The target is an FMN-dependent NADH:quinone oxidoreductase from Mycoplasmatota, a flavoenzyme that reduces quinones at the expense of NADH.

Target sequence: MKKVLVLRTSVNANSITDTLTNEFLKIYTAKNPADQIIELDLNSENLIPLTKNNIGEYFSSLKADKYIELLKSVDKVIVTAPMYNFNVPATLKIFFDMIAQAQKTFTYKADGAHGLLTHISAQIISSQGAPIGWYDWADTTVWTSKMCEFLGMNVTGIIKFAGSKVAGFNFEEVNWSKEVEKDALAF

Starting sequence of the 68-residue minibinder: MSNYRKYNLGEAIGYIDELIAELHAKGIFSGEEFRKAIGRLQEIAFQEDLEGARQHIQALEERLAAGQ

Here is the predicted structure of the unmutated complex.
């Protein structure tokens, strides 16, 4: 039995990111019926942004401990990272700021930091309204995958669905299920 | 025990991490002292404070030498 943590970040009820994630989980749980799915909706969490006023205590605080212990206890993580204003959801950025703590999720070495969450396989699932190529400088999956790798996770797949706000778009006409199935079976 | 005054920031930060781990493993640091030392280390790293890193190393080495 494996434990899978799902980090939900979408701010709307019928998000494409959530739809892709739900289909991913449907395929995954059909293959792995004994595995436990743990949902964490970051919109419902009391997340604390890093500020000038709290930096002296931020990384010594116990407030992130429940999330760090959860990450230590799971085998797999699905990170949802839809694009809002050309970047990851603010809750996801704050979550990573909170749980990135030295000697808990990474260590400093002379040649850089070394992640400690080496037991985790990670899947990233994102969507964006603009087509690929319109804003090449903006890619939520790059930042998200690099944060996962910084913490030692093994990123096994990245799903990036783009172009949902282009005129004539029809989500049902796009063959997204093949990519989702491929990643879910490899996870 | 190293010549830490010649360290660049990355070397100093890595050495601090190592010293804190040693103080904790030897039972010299309480849980609260460990958390505060780690918090200071990350603050130093974020602020790129090399002189602060050197001061932190000095304090940690003195604590280790005292054997508690």
């Amino acid at each position: 039995m494996k434990k899978v943590l799902v980090l939900r970040t979408s701010v709307n009820a019928n998000s494409i990111t959530d739809t892709l994630t739900n289909e991913f989980l449907k395929i995954y749980t059909a293959k792995n019926p004994a595995d436990q799915i743990i949902e964490l909706d970051l919109n419902s969490e009391n997340l604390i942004p890093l500020t000038k006023n709290n930096i002296g205590e931020y990384f010594s605080s116990l407030k992130a401990d429940k999330y760090i212990e959860l990450l230590k206890s799971v085998d797999k993580v699905i990170v949802t990272a839809p694009m809002y204003n050309f970047n990851v959801p603010a809750t996801l950025k704050i979550f990573f700021d909170m749980i990135a703590q030295a000697q808990k999720t990474f260590t400093y070495k002379a040649d850089g930091a070394h992640g400690l969450l080496t037991h985790i396989s990670a899947q990233i699932i994102s969507s964006q309204g603009a087509p690929i190529g319109w804003y090449d400088w903006a890619d939520t999956t790059v930042w998200t995958s690099k944060m996962c790798e910084f913490l030692g996770m093994n990123v096994t797949g990245i799903i990036k669905f783009a172009g949902s706000k282009v005129a004539g778009f029809n989500f049902e006409e796009v063959n997204w299920s093949k990519e989702v199935e491929k990643d879910a079976l490899a996870f | 025990m190293s010549n830490y005054r010649k360290y660049n920031l990355g070397e100093a930060i890595g050495y601090i991490d190592e010293l804190i781990a040693e103080l904790h493993a030897k039972g010299i640091f309480s849980g609260e002292e460990f958390r505060k030392a780690i918090g200071r280390l990350q603050e130093i790293a974020f602020q790129e404070d090399l002189e602060g890193a050197r001061q932190h190393i000095q304090a940690l080495e003195e604590r280790l030498a005292a054997g508690q």

The site comprises two segments of the target. One runs from Leu50 to Leu62 and includes Phe59 on a helix; the other runs from Ala100 to Gly112, with loops flanking a short strand that bears Tyr108. The binder meets them with its first two helices, and all binder residues discussed here are numbered below 50. The structures are predicted, and effects on binding are computed from them rather than measured. Each mutant is built on and compared with the best design so far, termed the reference.

## Mutant 1: G10T/I13L

For the G10T/I13L mutant, the predicted affinity improves greatly. On helix 1, Leu13 rests against target Tyr108 as isoleucine did, while Thr10 extends glycine's faint contact with target Lys109 and Ala110 to Asp111 and Gly112. Both new residues suit a helix better than their predecessors, which may explain the gain, although their contributions cannot be separated. This mutant becomes the reference.

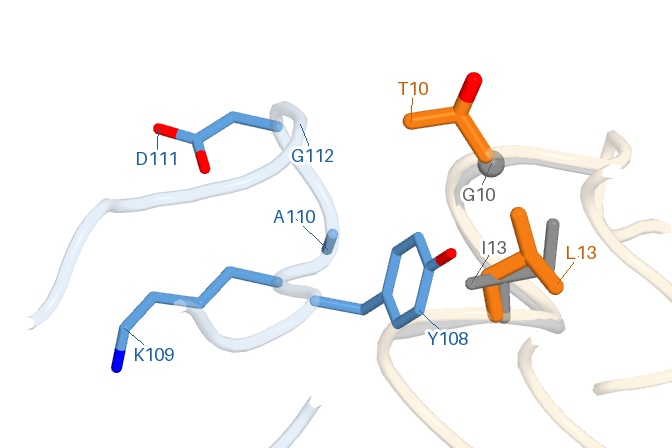
G10T/I13L beside target Tyr108 to Gly112, with old side chains in gray, new ones in orange and target residues in blue. Only one of the repeated predictions is pictured each time, with dashes for its possible hydrogen bonds; the discussion ignores those that don't recur across predictions.

## Mutant 2: I38H

With I38H in place, modelled binding is stronger than for the reference. On helix 2, histidine keeps isoleucine's contact with target Gln103 but leaves Ala102. Elsewhere, binder Glu43 gains contact with target Ile55, while Asp17 loses its hydrogen bonds to target Gln103 and Tyr108. These shifts do not readily explain the improvement. I38H is carried forward.

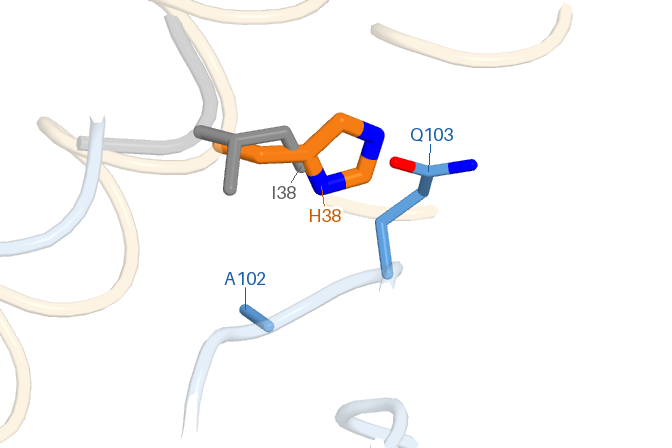
I38H beside target Ala102 and Gln103.

## Mutant 3: T10I/S30D/H38V

The expected effect of T10I/S30D/H38V is that binding gets much weaker. Thr10 lies against target Asp111 in the current reference, whereas Ile10 only grazes that loop. Binder loop position 30 has no lasting contact either way. Val38 reaches target Ala102 and Asp17 recovers its bonds to Gln103, so the cost may lie at position 10 or in valine's low helix propensity. The reference stands.

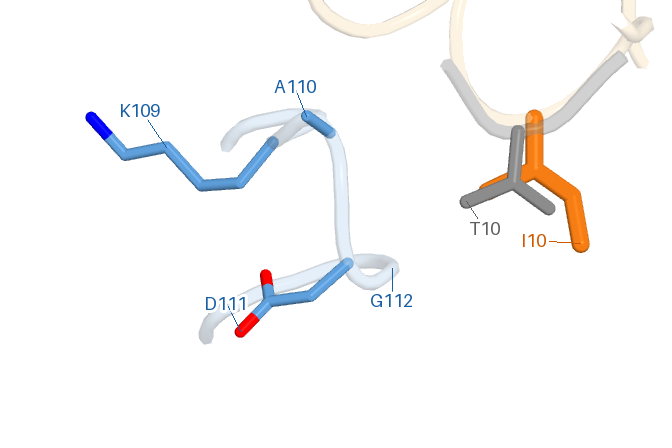
T10I beside target Lys109, Ala110, Asp111 and Gly112.

## Mutant 4: F34N/L41Y/Q42I

For F34N/L41Y/Q42I, the computed affinity declines sharply. In the reference, these helix 2 residues all meet the target: Phe34 at Gln103, Leu41 at Tyr108, and Gln42 among Phe59, Gln101, Ala102, Phe106 and Tyr108. Gln42 also hydrogen-bonds to the backbone of Ala100 and Ala102, which an isoleucine side chain cannot do. That loss is a plausible cause, but the mutant cannot be placed reliably on the target and is set aside.

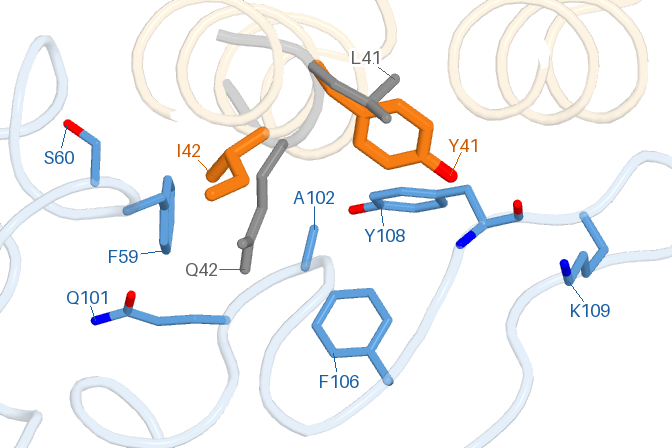
L41Y/Q42I laid onto the reference pose, near target residues including Phe59, Ala102, Phe106 and Tyr108.

## Mutant 5: D17Q

With D17Q in place, predicted binding is weaker than for the reference. On helix 1, Gln17 keeps aspartate's contact with target Tyr108 and adds hydrogen bonds to Thr107 and the Tyr108 backbone. Binder Gln42, however, loses its packing with Ala102 and Tyr108, suggesting that the longer side chain makes its bonds at the expense of the fit nearby. Aspartate is retained.

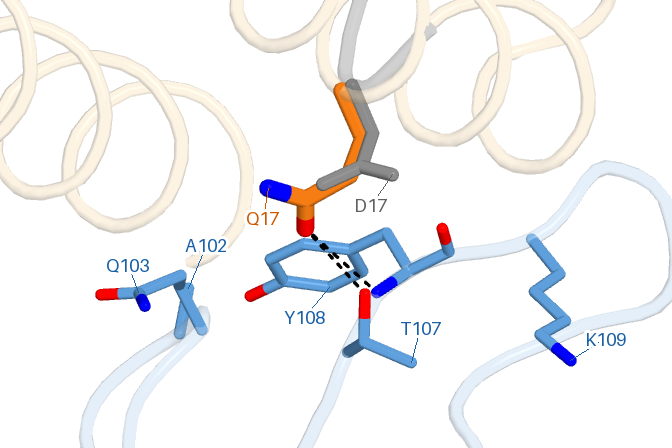
D17Q beside target Ala102, Gln103, Thr107, Tyr108 and Lys109.

## Mutant 6: F34N/L41W/Q42L

The predicted effect of F34N/L41W/Q42L is much weaker binding, and the mutations are dropped. The modelled complex is too uncertain to assign new contacts. As in mutant 4, the hydrogen-bonding amide at binder position 42 gives way to a hydrocarbon, and a bulky ring replaces Leu41 beside target Tyr108. Either could be responsible, and a contribution from F34N is not excluded.

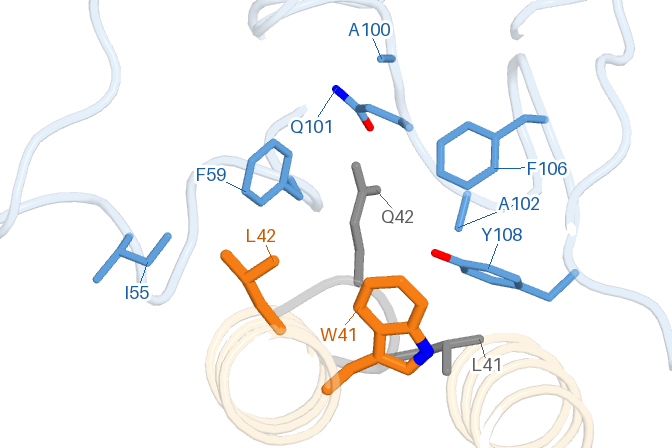
L41W/Q42L near target residues including Phe59, Ala100, Ala102 and Tyr108.

## Mutant 7: T10P/E11Q/G39A

For T10P/E11Q/G39A, the modelled affinity falls steeply. Pro10 gives up threonine's packing with target Asp111, and position 11 still only brushes Ala110. Ala39 presses against target Phe59 and Ser60, which glycine scarcely reached, while binder Gln42 loses contact with Tyr108. The added methyl may hold helix 2 away from the site, or proline may disturb helix 1. None of these mutations is kept.

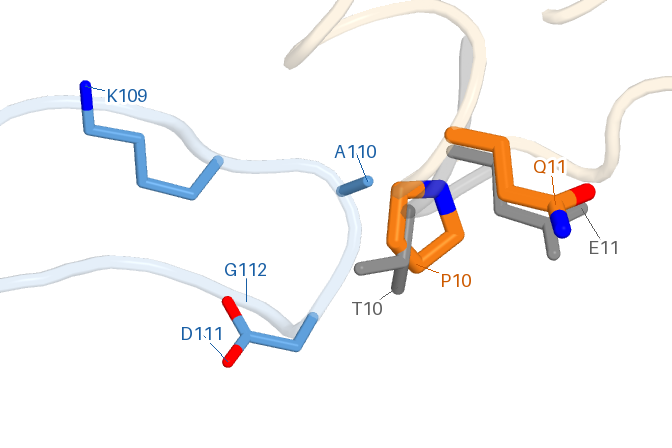
T10P/E11Q beside target Lys109 to Gly112.

## Mutant 8: F34Y

With F34Y in place, computed binding is about the same as for the reference. Both rings lie against target Gln103 from helix 2, and the added hydroxyl finds no hydrogen-bond partner on the target. The reference keeps Phe34.

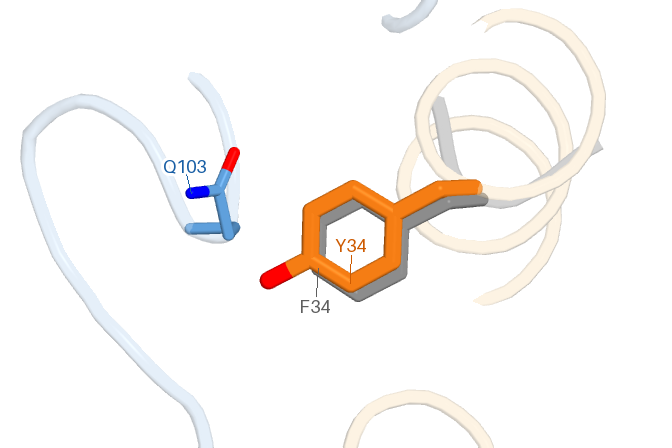
F34Y beside target Gln103.

## Mutant 9: F34K/F46H/Q47N

F34K/F46H/Q47N is expected to weaken binding and is not adopted. Lys34 maintains the contact with target Gln103, and position 47 remains at the fringe of target Ile55. The clearest change on helix 2 is at position 46, where phenylalanine spans target Leu50 and Phe59 but histidine reaches only Phe59. A smaller, more polar ring probably covers this hydrophobic patch less well.

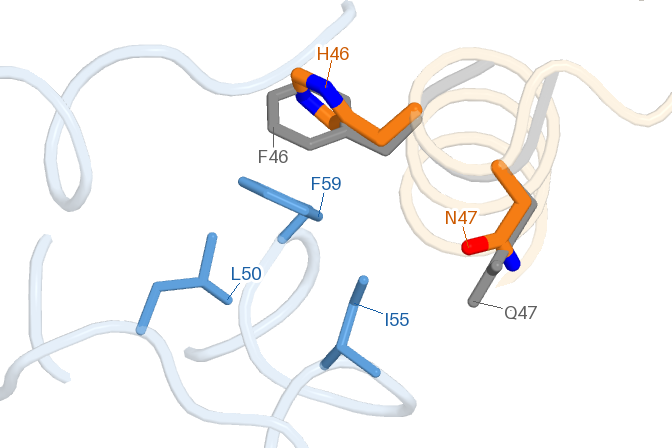
F46H/Q47N beside target Leu50, Ile55 and Phe59.

## Mutant 10: E11P/R35Q/E43R

For E11P/R35Q/E43R, the predicted affinity declines. Gln35 preserves arginine's hydrogen bond to the target Ser60 backbone, but leans on Ser60 instead of Leu62. Position 43 still meets target Ile55, now joined by binder Gln47, while Gln42 loses Tyr108. Position 11 stays marginal, though proline there may strain helix 1; the shorter reach at position 35 is another possible cause. The reference is unchanged.

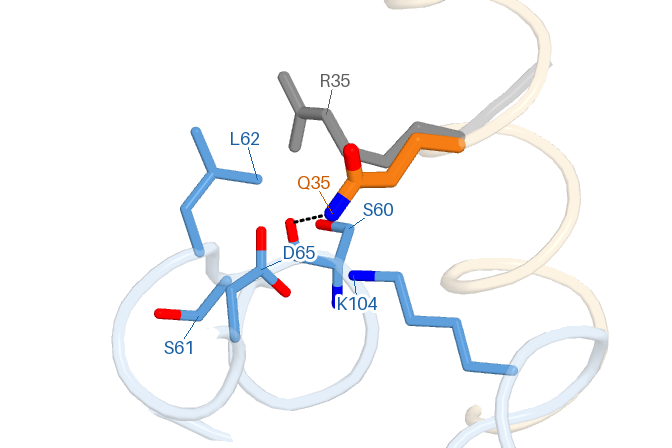
R35Q beside target Ser60, Ser61, Leu62, Asp65 and Lys104.

## Mutant 11: F34T

With F34T in place, modelled binding roughly matches that of the reference. Threonine gives up the ring's contact with target Gln103 and forms no persistent replacement, so that contact appears to contribute little. The mutation is not adopted on its own.

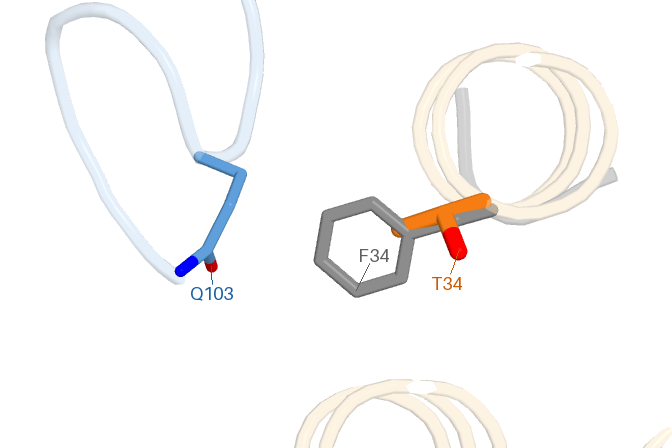
F34T beside target Gln103.

## Mutant 12: L13I/D17L

The computed effect of L13I/D17L is much weaker binding. Both original helix 1 residues adjoin target Tyr108, but the mutant has no dependable placement from which to read contacts. It restores the β-branched starting residue at position 13 and puts a hydrocarbon at position 17, near polar groups of the target. Either might be unfavorable, and neither is kept.

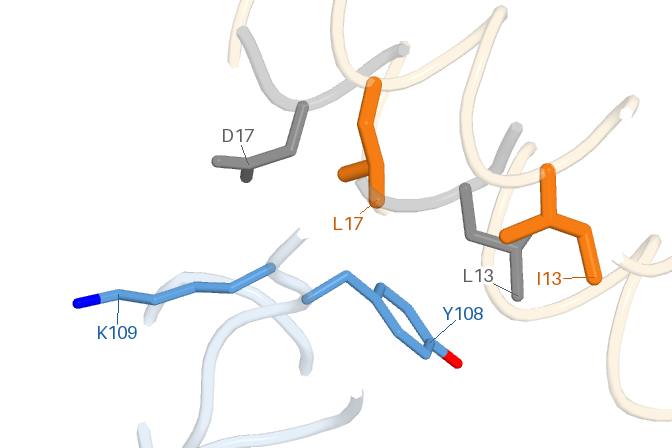
L13I/D17L beside target Tyr108 and Lys109.

## Mutant 13: G31D/F34T/H38L

For G31D/F34T/H38L, the predicted affinity improves. Neither Asp31 nor Thr34 engages the target steadily, whereas Leu38 adds target Ala102 to histidine's contact with Gln103. Binder Asp17 also regains packing and hydrogen bonds with Gln103. Leucine may offer the same contacts as isoleucine or valine while suiting the helix better. F34T alone is roughly neutral, but G31D is not separated from H38L, so the credit remains uncertain. All three enter the reference.

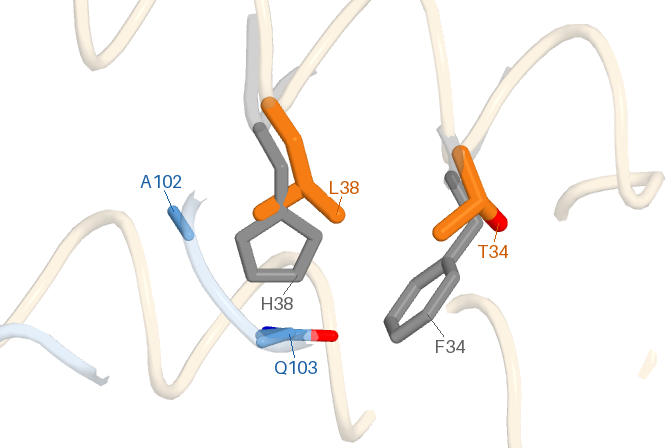
F34T/H38L beside target Ala102 and Gln103.

## Mutant 14: D17S/R35Y/F46L

With D17S/R35Y/F46L in place, expected binding is far weaker than for the new reference. Ser17 still touches target Tyr108 but lacks aspartate's hydrogen bonds to Gln103, Thr107 and the Tyr108 backbone. Tyr35 leaves target Ser60 and Leu62 for Lys104, and Leu46 keeps Phe59 but exchanges Leu50 for Ile55. Binder Gln42 also loses packing with Ala102 and Tyr108. Several losses probably combine, and the mutant is discarded.

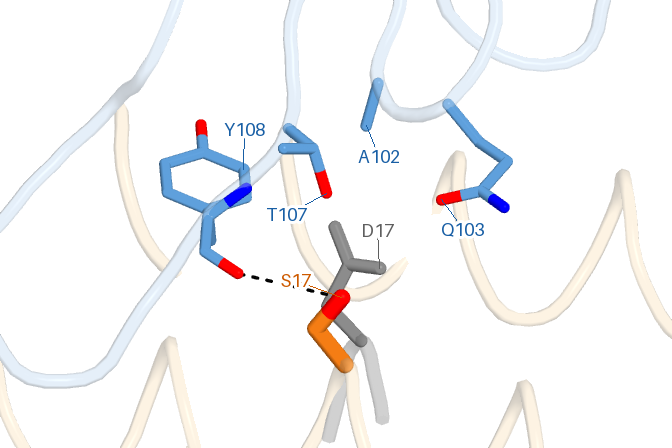
D17S beside target Ala102, Gln103, Thr107 and Tyr108.

## Mutant 15: E11R/G39M/E43D

E11R/G39M/E43D is predicted to weaken binding greatly and is not retained. No trustworthy arrangement emerges, so interpretation rests on the reference, where Glu11 skims target Ala110, Gly39 lies just off Phe59 and Ser60, and Glu43 meets Ile55. Methionine may not fit in glycine's place, consistent with mutant 7, although the shorter Asp43 or the charge reversal at position 11 could also matter.

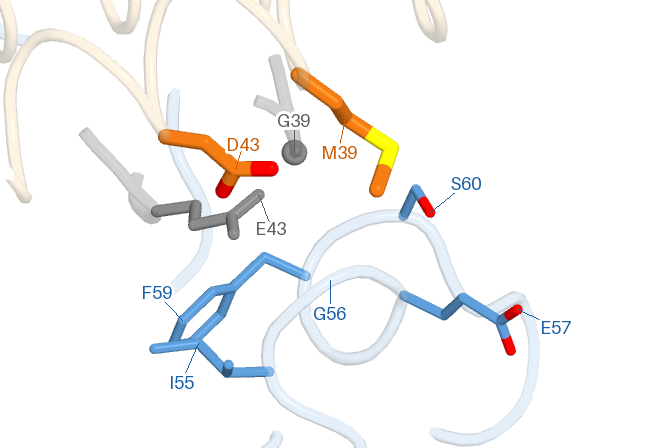
G39M/E43D laid onto the reference pose, near target Ile55, Gly56, Glu57, Phe59 and Ser60.

## Mutant 16: E11Q

For the E11Q mutant, the computed affinity holds steady. Glutamine, like glutamate, makes only glancing contact with target Ala110, so the negative charge seems dispensable. This also suggests that the decline in mutant 7 arises from T10P, G39A or both. Glu11 stays in the reference.

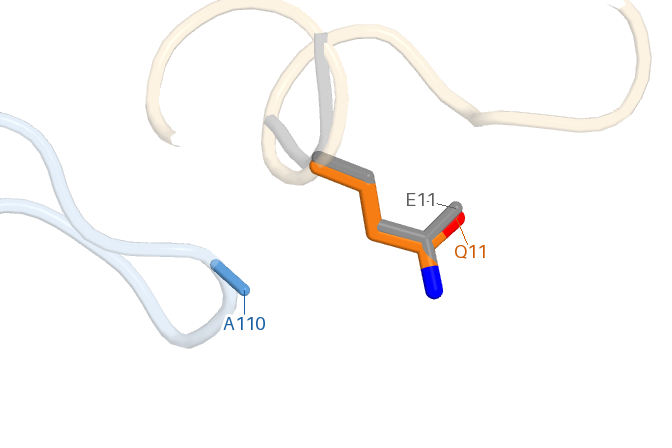
E11Q beside target Ala110.

## Mutant 17: A45W

With A45W in place, modelled binding is much weaker than for the reference. Tryptophan sits against target Tyr108 as alanine did, but its helix 2 neighbor Phe46 loses contact with target Leu50. The space apparently suits a methyl group, and the large indole may lever this part of the helix away. Alanine is retained.

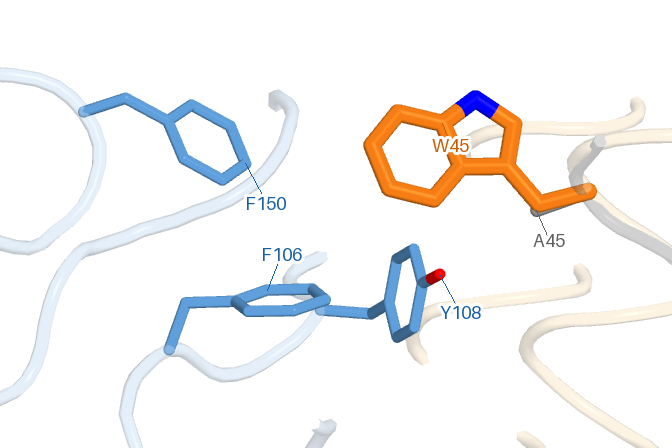
A45W beside target Phe106, Tyr108 and Phe150.

## Mutant 18: E11Q/A25E/E43Q

The expected effect of E11Q/A25E/E43Q is that binding gets neither stronger nor weaker. Position 11 remains peripheral, and position 25 on helix 1 has no sustained target contact before or after. Gln43 rests on target Ile55 as glutamate did, suggesting that this contact does not depend on charge. The reference stands.

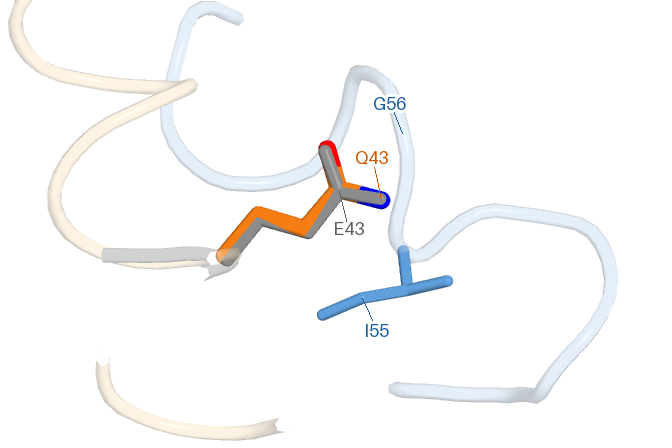
E43Q beside target Ile55 and Gly56.

## The final design and the preferences of the site

The best design overall is mutant 13, which differs from the start by G10T/I13L/G31D/F34T/I38L. It is predicted to bind far more strongly than the starting design, and its interface is modelled with confidence.

Final sequence: MSNYRKYNLTEALGYIDELIAELHAKGIFSDEETRKALGRLQEIAFQEDLEGARQHIQALEERLAAGQ

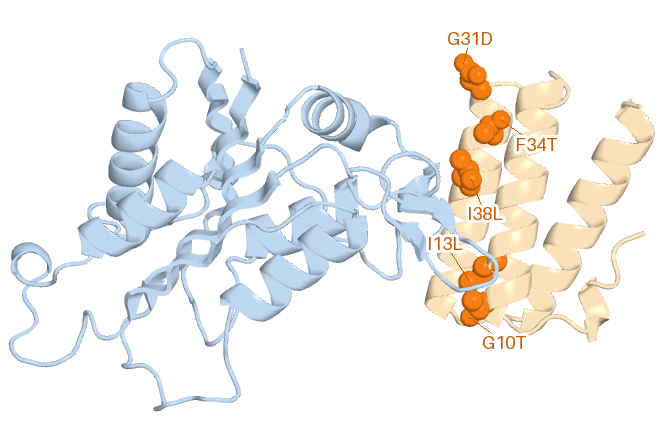
The whole final complex, with the target in pale blue, the binder in pale orange and side chains that differ from the start as orange spheres.

The predictions favor a binder that surrounds target Tyr108 with aliphatic side chains: leucine at positions 13 and 41 and a small alanine at 45. Polar residues anchor this packing, with binder Asp17 hydrogen-bonding to target Gln103, Thr107 and Tyr108, and Gln42 to the backbone of Ala100 and Ala102. Leucine at 38 covers target Ala102 and Gln103. Against the other target segment, the favored binder residues are Phe46 across Leu50 and Phe59, the long Arg35 reaching Ser60 and Leu62, and glutamate or glutamine at 43 beside Ile55. Threonine is the best-supported choice at position 10, while position 34 accepts phenylalanine, tyrosine or threonine, and position 11 needs no charge.

Single mutations argue against a bulky residue at binder position 45 and against lengthening Asp17 to glutamine. Less certainly, because the evidence comes from combined mutations, the predictions also disfavor hydrophobic replacements for Asp17 or Gln42, large aromatics at 41, anything larger than glycine at 39, smaller residues at 46, and proline in helix 1.